Designing a minibinder against NusG

A phenylalanine sits in a loop of the target, flanked by a methionine and a proline, offering a binder a flat, greasy ring to lean on. Around it lie more aromatic and aliphatic side chains, bordered by charged ones. The target is the transcription termination/antitermination protein NusG from Spirochaetota, possibly just one domain of it, and the binder has 63 residues.

Target sequence: MGKKWYVLQVVVGGEDKVARSLEVLKEGFEKDEEKRGIIGNIRVPVEETQEIKNGKKRKVKRKMFPGYVFMEIGFPQALIDAKKIYSEIVLLNGVGTFIGARNDGLPQPIPDKEVEEILVRMGEIKKSVHKPTIAVDFEIGNKVRVVEGPFKDLSGKIETIDFEKGKVKVKIEIFGMPTPVDLDMVQIEKV

Starting binder: SEEEERRRELRAEIQLQFMRILSRYLSEAQYRRLFRELAKENPEFREEYRRVFEEYKERKRRQ

All the structures and binding outcomes here are computed, and none has been measured.

That phenylalanine is the target's Phe65. The binder's first helix runs across it and a nearby target helix, while a loop and a second helix cover the area around the target's Tyr68. Each variant mutates the best binder so far, called the incumbent, and is compared with it.

The first variant changes phenylalanine 18 to aspartate, leucine 22 to lysine and arginine 33 to glutamine. It comes out far behind in the prediction, with no reliable placement on the target. In the first helix, Phe18 originally nestles among the target's Phe65, Tyr68, Phe70 and Ile118, and Leu22 grazes the same patch. In the second, Arg33 rests on the target's Gln9. Burying charges among oily groups is probably costly, though the three effects cannot be separated.

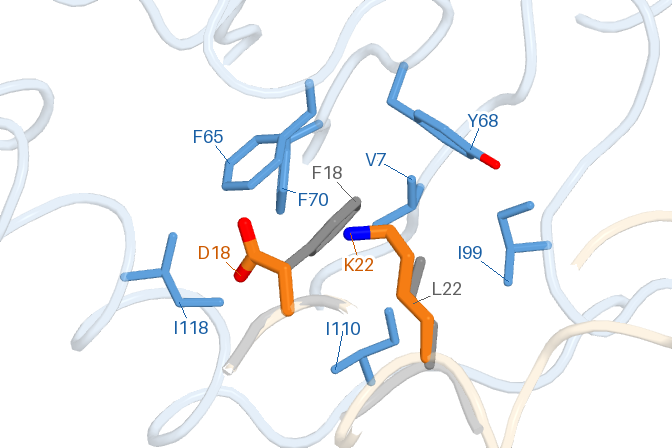
Aspartate 18 and lysine 22 laid onto the earlier pose near the target's Phe65, Tyr68 and Phe70, with old side chains gray, new ones orange and target residues blue. Here and below, any dashes link polar atoms that lie close in one sampled model; only those that persist from model to model count as bonds in the text.

Next come glutamine 17 to leucine, phenylalanine 18 to leucine and tyrosine 25 to phenylalanine. This combination falls behind in the prediction, and its pose is uncertain. Leucine cannot make the hydrogen bonds that Gln17 offers the target's Glu117 and Arg121, and it is smaller than the ring at 18. Tyr25, which lies against the target's Gln108 and Ile110, loses its hydroxyl. Any of these could contribute.

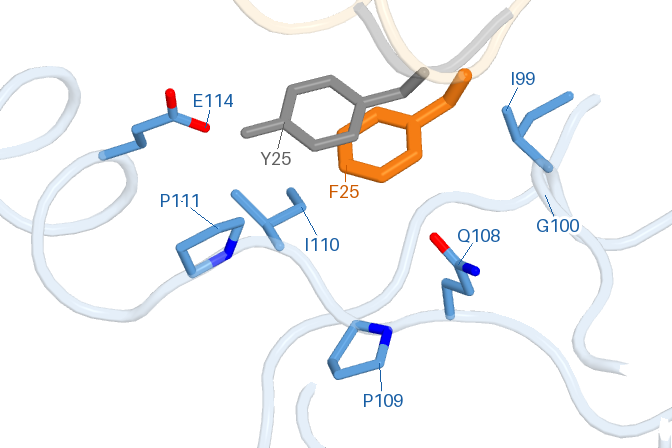
Tyrosine 25 to phenylalanine, beside the target's Gln108, Ile110 and Pro111.

Glutamine 17 to tryptophan, on its own, lands far behind in the prediction. No dependable pose emerges. Glutamine's slim amide bonds to the target's oppositely charged Glu117 and Arg121 while its stem touches Ile118, and a bulky indole is presumably a poor substitute in that polar spot.

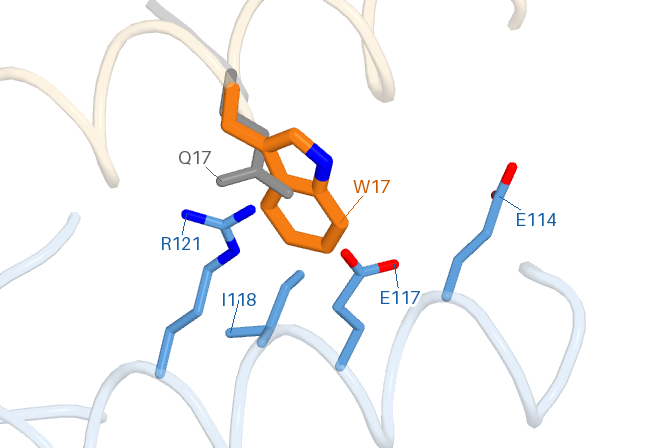
Glutamine 17 to tryptophan, with the target's Glu117, Ile118 and Arg121.

With phenylalanine 18 to tyrosine, the prediction puts the variant behind. Again the binder has no trustworthy placement. The only addition is a hydroxyl, which suggests that the pocket around the target's Phe65 and Phe70 lacks either room or a partner for it.

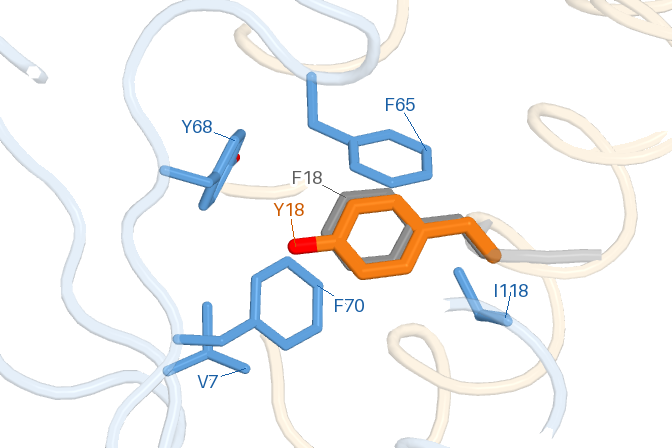
Phenylalanine 18 to tyrosine, laid onto the earlier pose among the target's Phe65, Tyr68 and Phe70.

Arginine 24 to methionine and arginine 33 to tyrosine together come out behind in the prediction. Arg24 forms a salt bridge with the target's Glu114, whereas the uncharged methionine finds no lasting contact. Tyr33 only brushes the target's Gln9, Val12 and Tyr68. Two contacts are weakened or lost, with little in return.

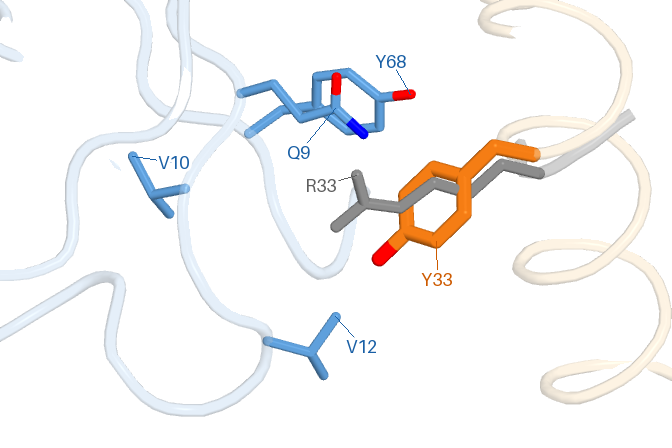
Arginine 33 to tyrosine, near the target's Gln9, Val12 and Tyr68.

Leucine 26 to methionine moves ahead in the prediction and becomes the incumbent. From the binder's loop, leucine touches only the target's Ile99, but methionine reaches both Ile99 and Tyr68. The binder's Leu22 also settles against the target's Ile110. A longer, flexible, nonpolar chain seems to fill this space better.

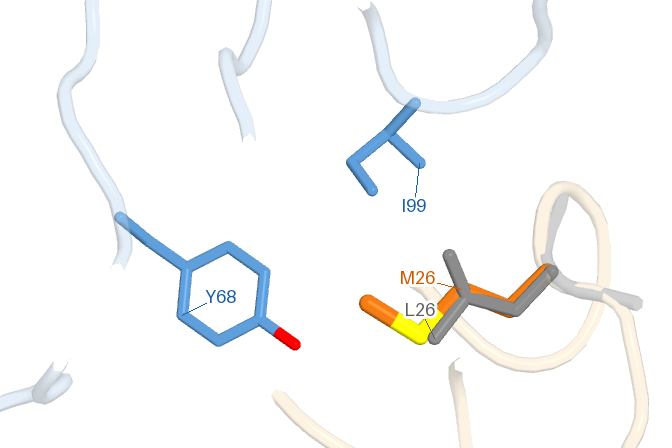
Leucine 26 to methionine, with the target's Tyr68 and Ile99.

The following variant combines tyrosine 25 to methionine, methionine 26 to valine and glutamate 37 to tyrosine. In the prediction it trails the incumbent. Met25 keeps tyrosine's contacts, including a backbone hydrogen bond to the target's Gly100, and adds Ile99. The short Val26, however, no longer reaches the target's Tyr68, and position 37 on the second helix trades the target's Val12 for Pro66. The binder's Arg33 also loses its hold on the target's Gln9 and Val10 backbone. These losses may outweigh some new packing along the first helix.

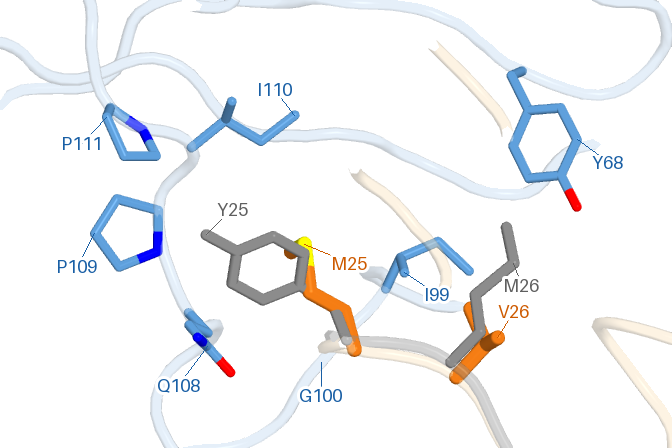
Tyrosine 25 to methionine and methionine 26 to valine, near the target's Tyr68, Ile99 and Ile110.

Phenylalanine 18 to tyrosine returns, now alongside Met26, and comes out far behind in the prediction. The ring still meets the target's Phe65, Phe70 and Ile118 but leaves Tyr68, while the binder's Tyr25 gains contacts with the target's Pro111 and Glu114. Such modest shifts hardly explain so large a drop. An unwelcome hydroxyl in a nonpolar pocket would fit both tyrosine results.

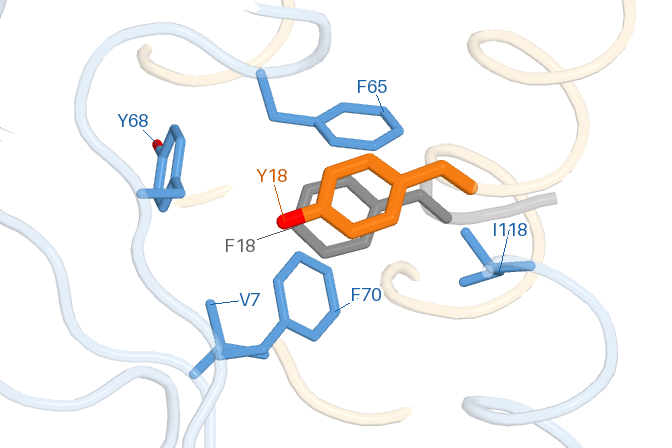
Phenylalanine 18 to tyrosine, among the target's Phe65, Tyr68, Phe70 and Ile118.

Leucine 10 to glycine, isoleucine 14 to valine and tyrosine 25 to phenylalanine leave the design behind in the prediction. Leu10 lies on the target's Glu124 and Ile125, while glycine scarcely reaches Ile125 and tends to loosen a helix. Val14 gives up the target's Met122 and picks up Phe65, and Phe25 adds the target's Pro111. Trimming two nonpolar side chains from the first helix is a plausible cause.

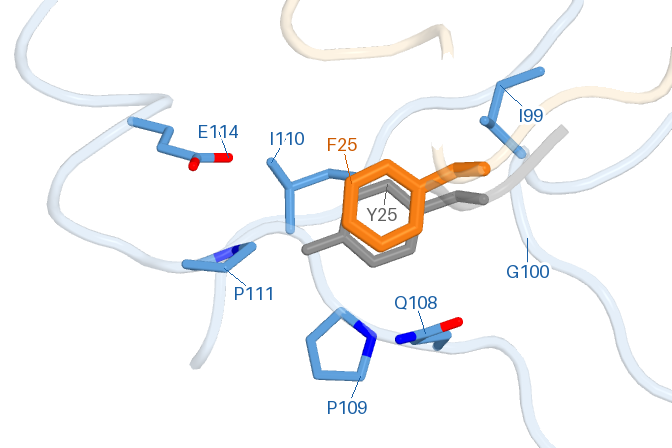
Tyrosine 25 to phenylalanine, alongside the target's Gly100, Gln108, Ile110 and Pro111.

Pairing arginine 11 to glutamine with tyrosine 25 to phenylalanine puts the variant ahead in the prediction, and both mutations carry forward. Arg11, on the first helix, makes a salt bridge with the target's Glu47 but sits close to its positively charged Arg62. Neutral glutamine hydrogen-bonds to Glu47 and keeps the packing on Met64, without that repulsion. Phe25 again adds the target's Pro111, and the binder's Leu22 reaches the target's Val7. Relief of the charge conflict is an appealing explanation, but neither mutation is tested alone.

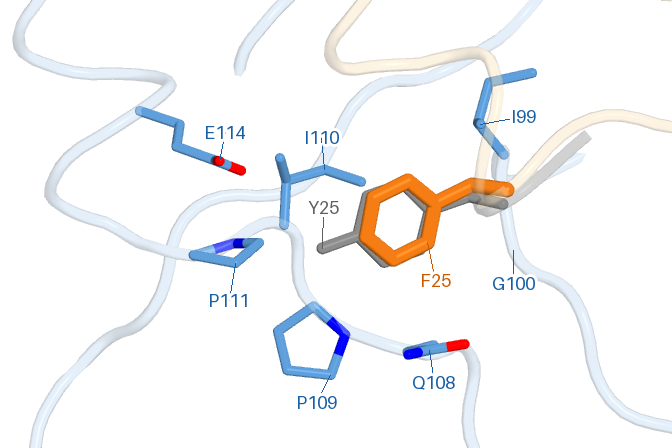
Tyrosine 25 to phenylalanine, with the target's Gln108, Ile110, Pro111 and Glu114.

Then come leucine 22 to methionine, phenylalanine 25 to tyrosine and serine 27 to asparagine. The trio comes out ahead in the prediction and takes over as incumbent. Met22 touches the target's Val7 and Ile110, just as leucine does. The restored Tyr25 hydrogen-bonds to the target's Glu114, while giving up Pro111 and the backbone bond to Gly100. Loop position 27 has no stable contact before or after. Elsewhere, the binder's Arg33 gains a hydrogen bond to the target's Tyr68 as Phe18 slips off that residue. The new polar links may help, though no single mutation can be credited.

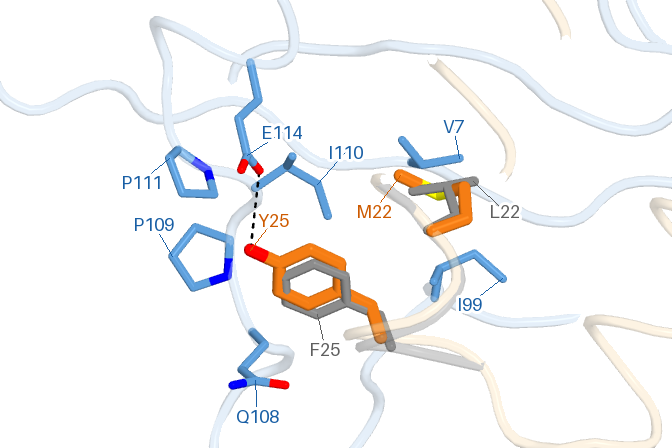
Phenylalanine 25 to tyrosine and leucine 22 to methionine, near the target's Val7, Ile110 and Glu114.

Phenylalanine 18 to aspartate with glutamine 30 to glutamate drops far behind in the prediction. The binder has no convincing pose. Gln30, on the second helix, only skims the target's Gln9, Tyr68, Thr97 and Ile99, so the likelier cause is the small charged group replacing a ring that rests on the target's Phe65 and Phe70.

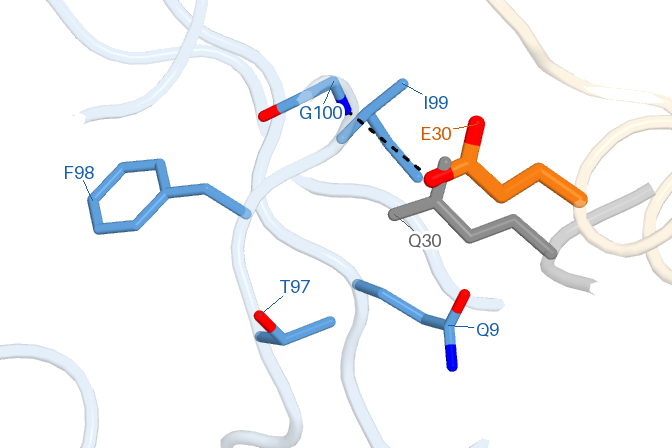
Glutamine 30 to glutamate, near the target's Gln9, Thr97 and Ile99.

The prediction places isoleucine 21 to leucine plus arginine 33 to proline far behind. Position 21, on the first helix, stays against the target's Glu114 but swaps Ile118 for Ile110. Proline loses everything Arg33 provides: packing on the target's Gln9 and hydrogen bonds to Tyr68 and the backbone of Val10. It may also distort the second helix.

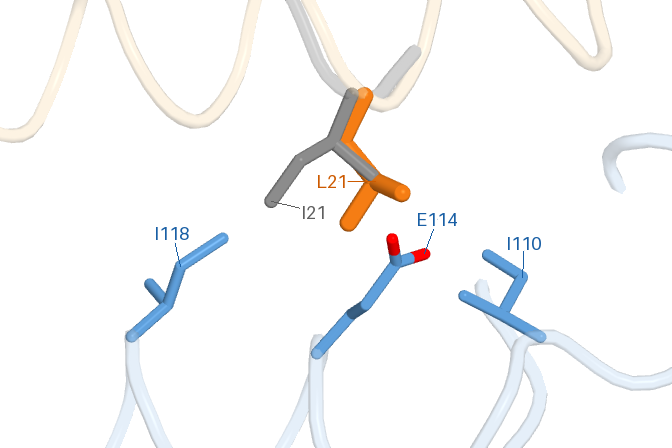
Isoleucine 21 to leucine, with the target's Ile110, Glu114 and Ile118.

A variant with glutamine 11 to phenylalanine and arginine 33 to lysine comes out behind in the prediction. Phe11 keeps contact with the target's Glu47 and Met64 but loses Ile125. Lys33 preserves the positive charge, yet makes neither hydrogen bond and only grazes the target's Gln9 and Val12. This hints that arginine's reach and broad, hydrogen-donating tip matter beyond its charge.

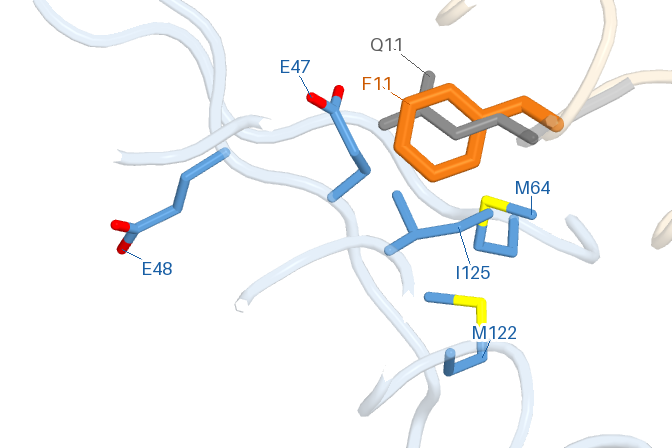
Glutamine 11 to phenylalanine, near the target's Glu47, Met64 and Ile125.

Glutamine 15 to valine and methionine 26 to tyrosine finish far behind in the prediction. Val15, on the first helix, touches the target's Phe65 but cannot replace glutamine's hydrogen bond to the backbone of Met64. Tyr26 stays on the target's Ile99 and hydrogen-bonds to Tyr68 instead of packing against it. The binder's Met22 shifts from the target's Val7 and Ile110 to Ile99, and Arg33 leaves the target's Gln9. The lost bond and crowding by the new ring could both contribute.

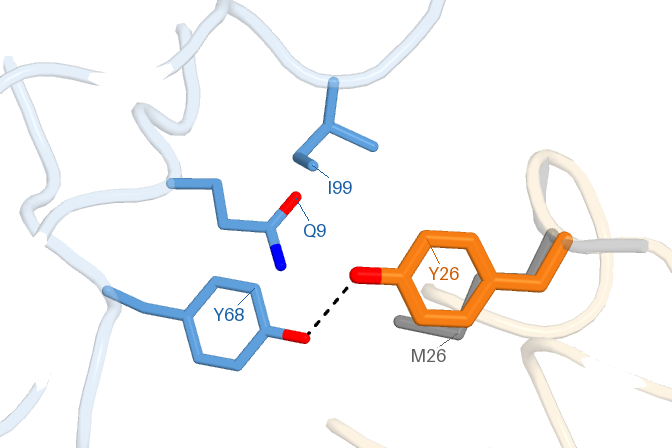
Methionine 26 to tyrosine near the target's Gln9, Tyr68 and Ile99, with the old binder laid onto the new pose.

The best design overall carries arginine 11 to glutamine, leucine 22 to methionine, leucine 26 to methionine and serine 27 to asparagine, with Tyr25 restored. It comes out far ahead of the start in the prediction, and its modelled interface is confident.

Final binder: SEEEERRRELQAEIQLQFMRIMSRYMNEAQYRRLFRELAKENPEFREEYRRVFEEYKERKRRQ

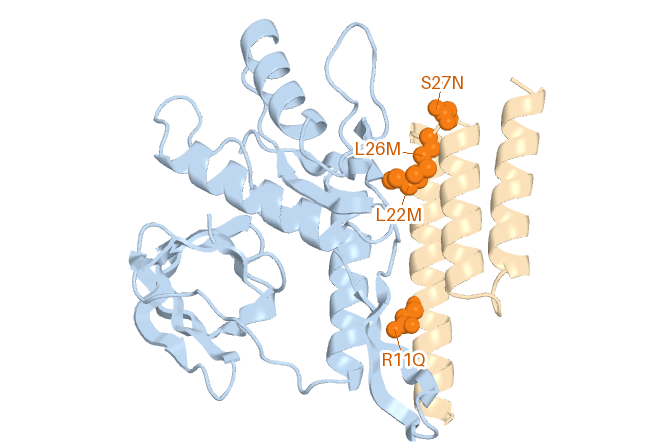
The whole final complex, with the target pale blue, the binder pale orange and side chains that differ from the start as orange spheres.

For this target, the predictions favor a nonpolar center built on the binder's Phe18, set against the target's Phe65 and Phe70. Around it, the binder's Ile14 and Ile21 cover the target's helix, Met22 meets the target's Val7 and Ile110, and the flexible Met26 spans its Tyr68 and Ile99. Methionine 26 is the one gain traced to a single mutation.

At the rim, the predictions favor polar side chains with specific partners: Gln15 for the target's Met64 backbone, Gln17 for its Glu117 and Arg121, Arg24 and Tyr25 for its Glu114, and Arg33 for its Tyr68 and Val10 backbone. Neutral glutamine appears to suit position 11, near the target's Glu47 and Arg62. The predictions most directly argue against a hydroxyl at 18 and tryptophan at 17. On the weaker evidence of combined mutations, they also discourage a charge at 18, smaller side chains at 10, 14 or 26, and replacing Gln15 or Arg33.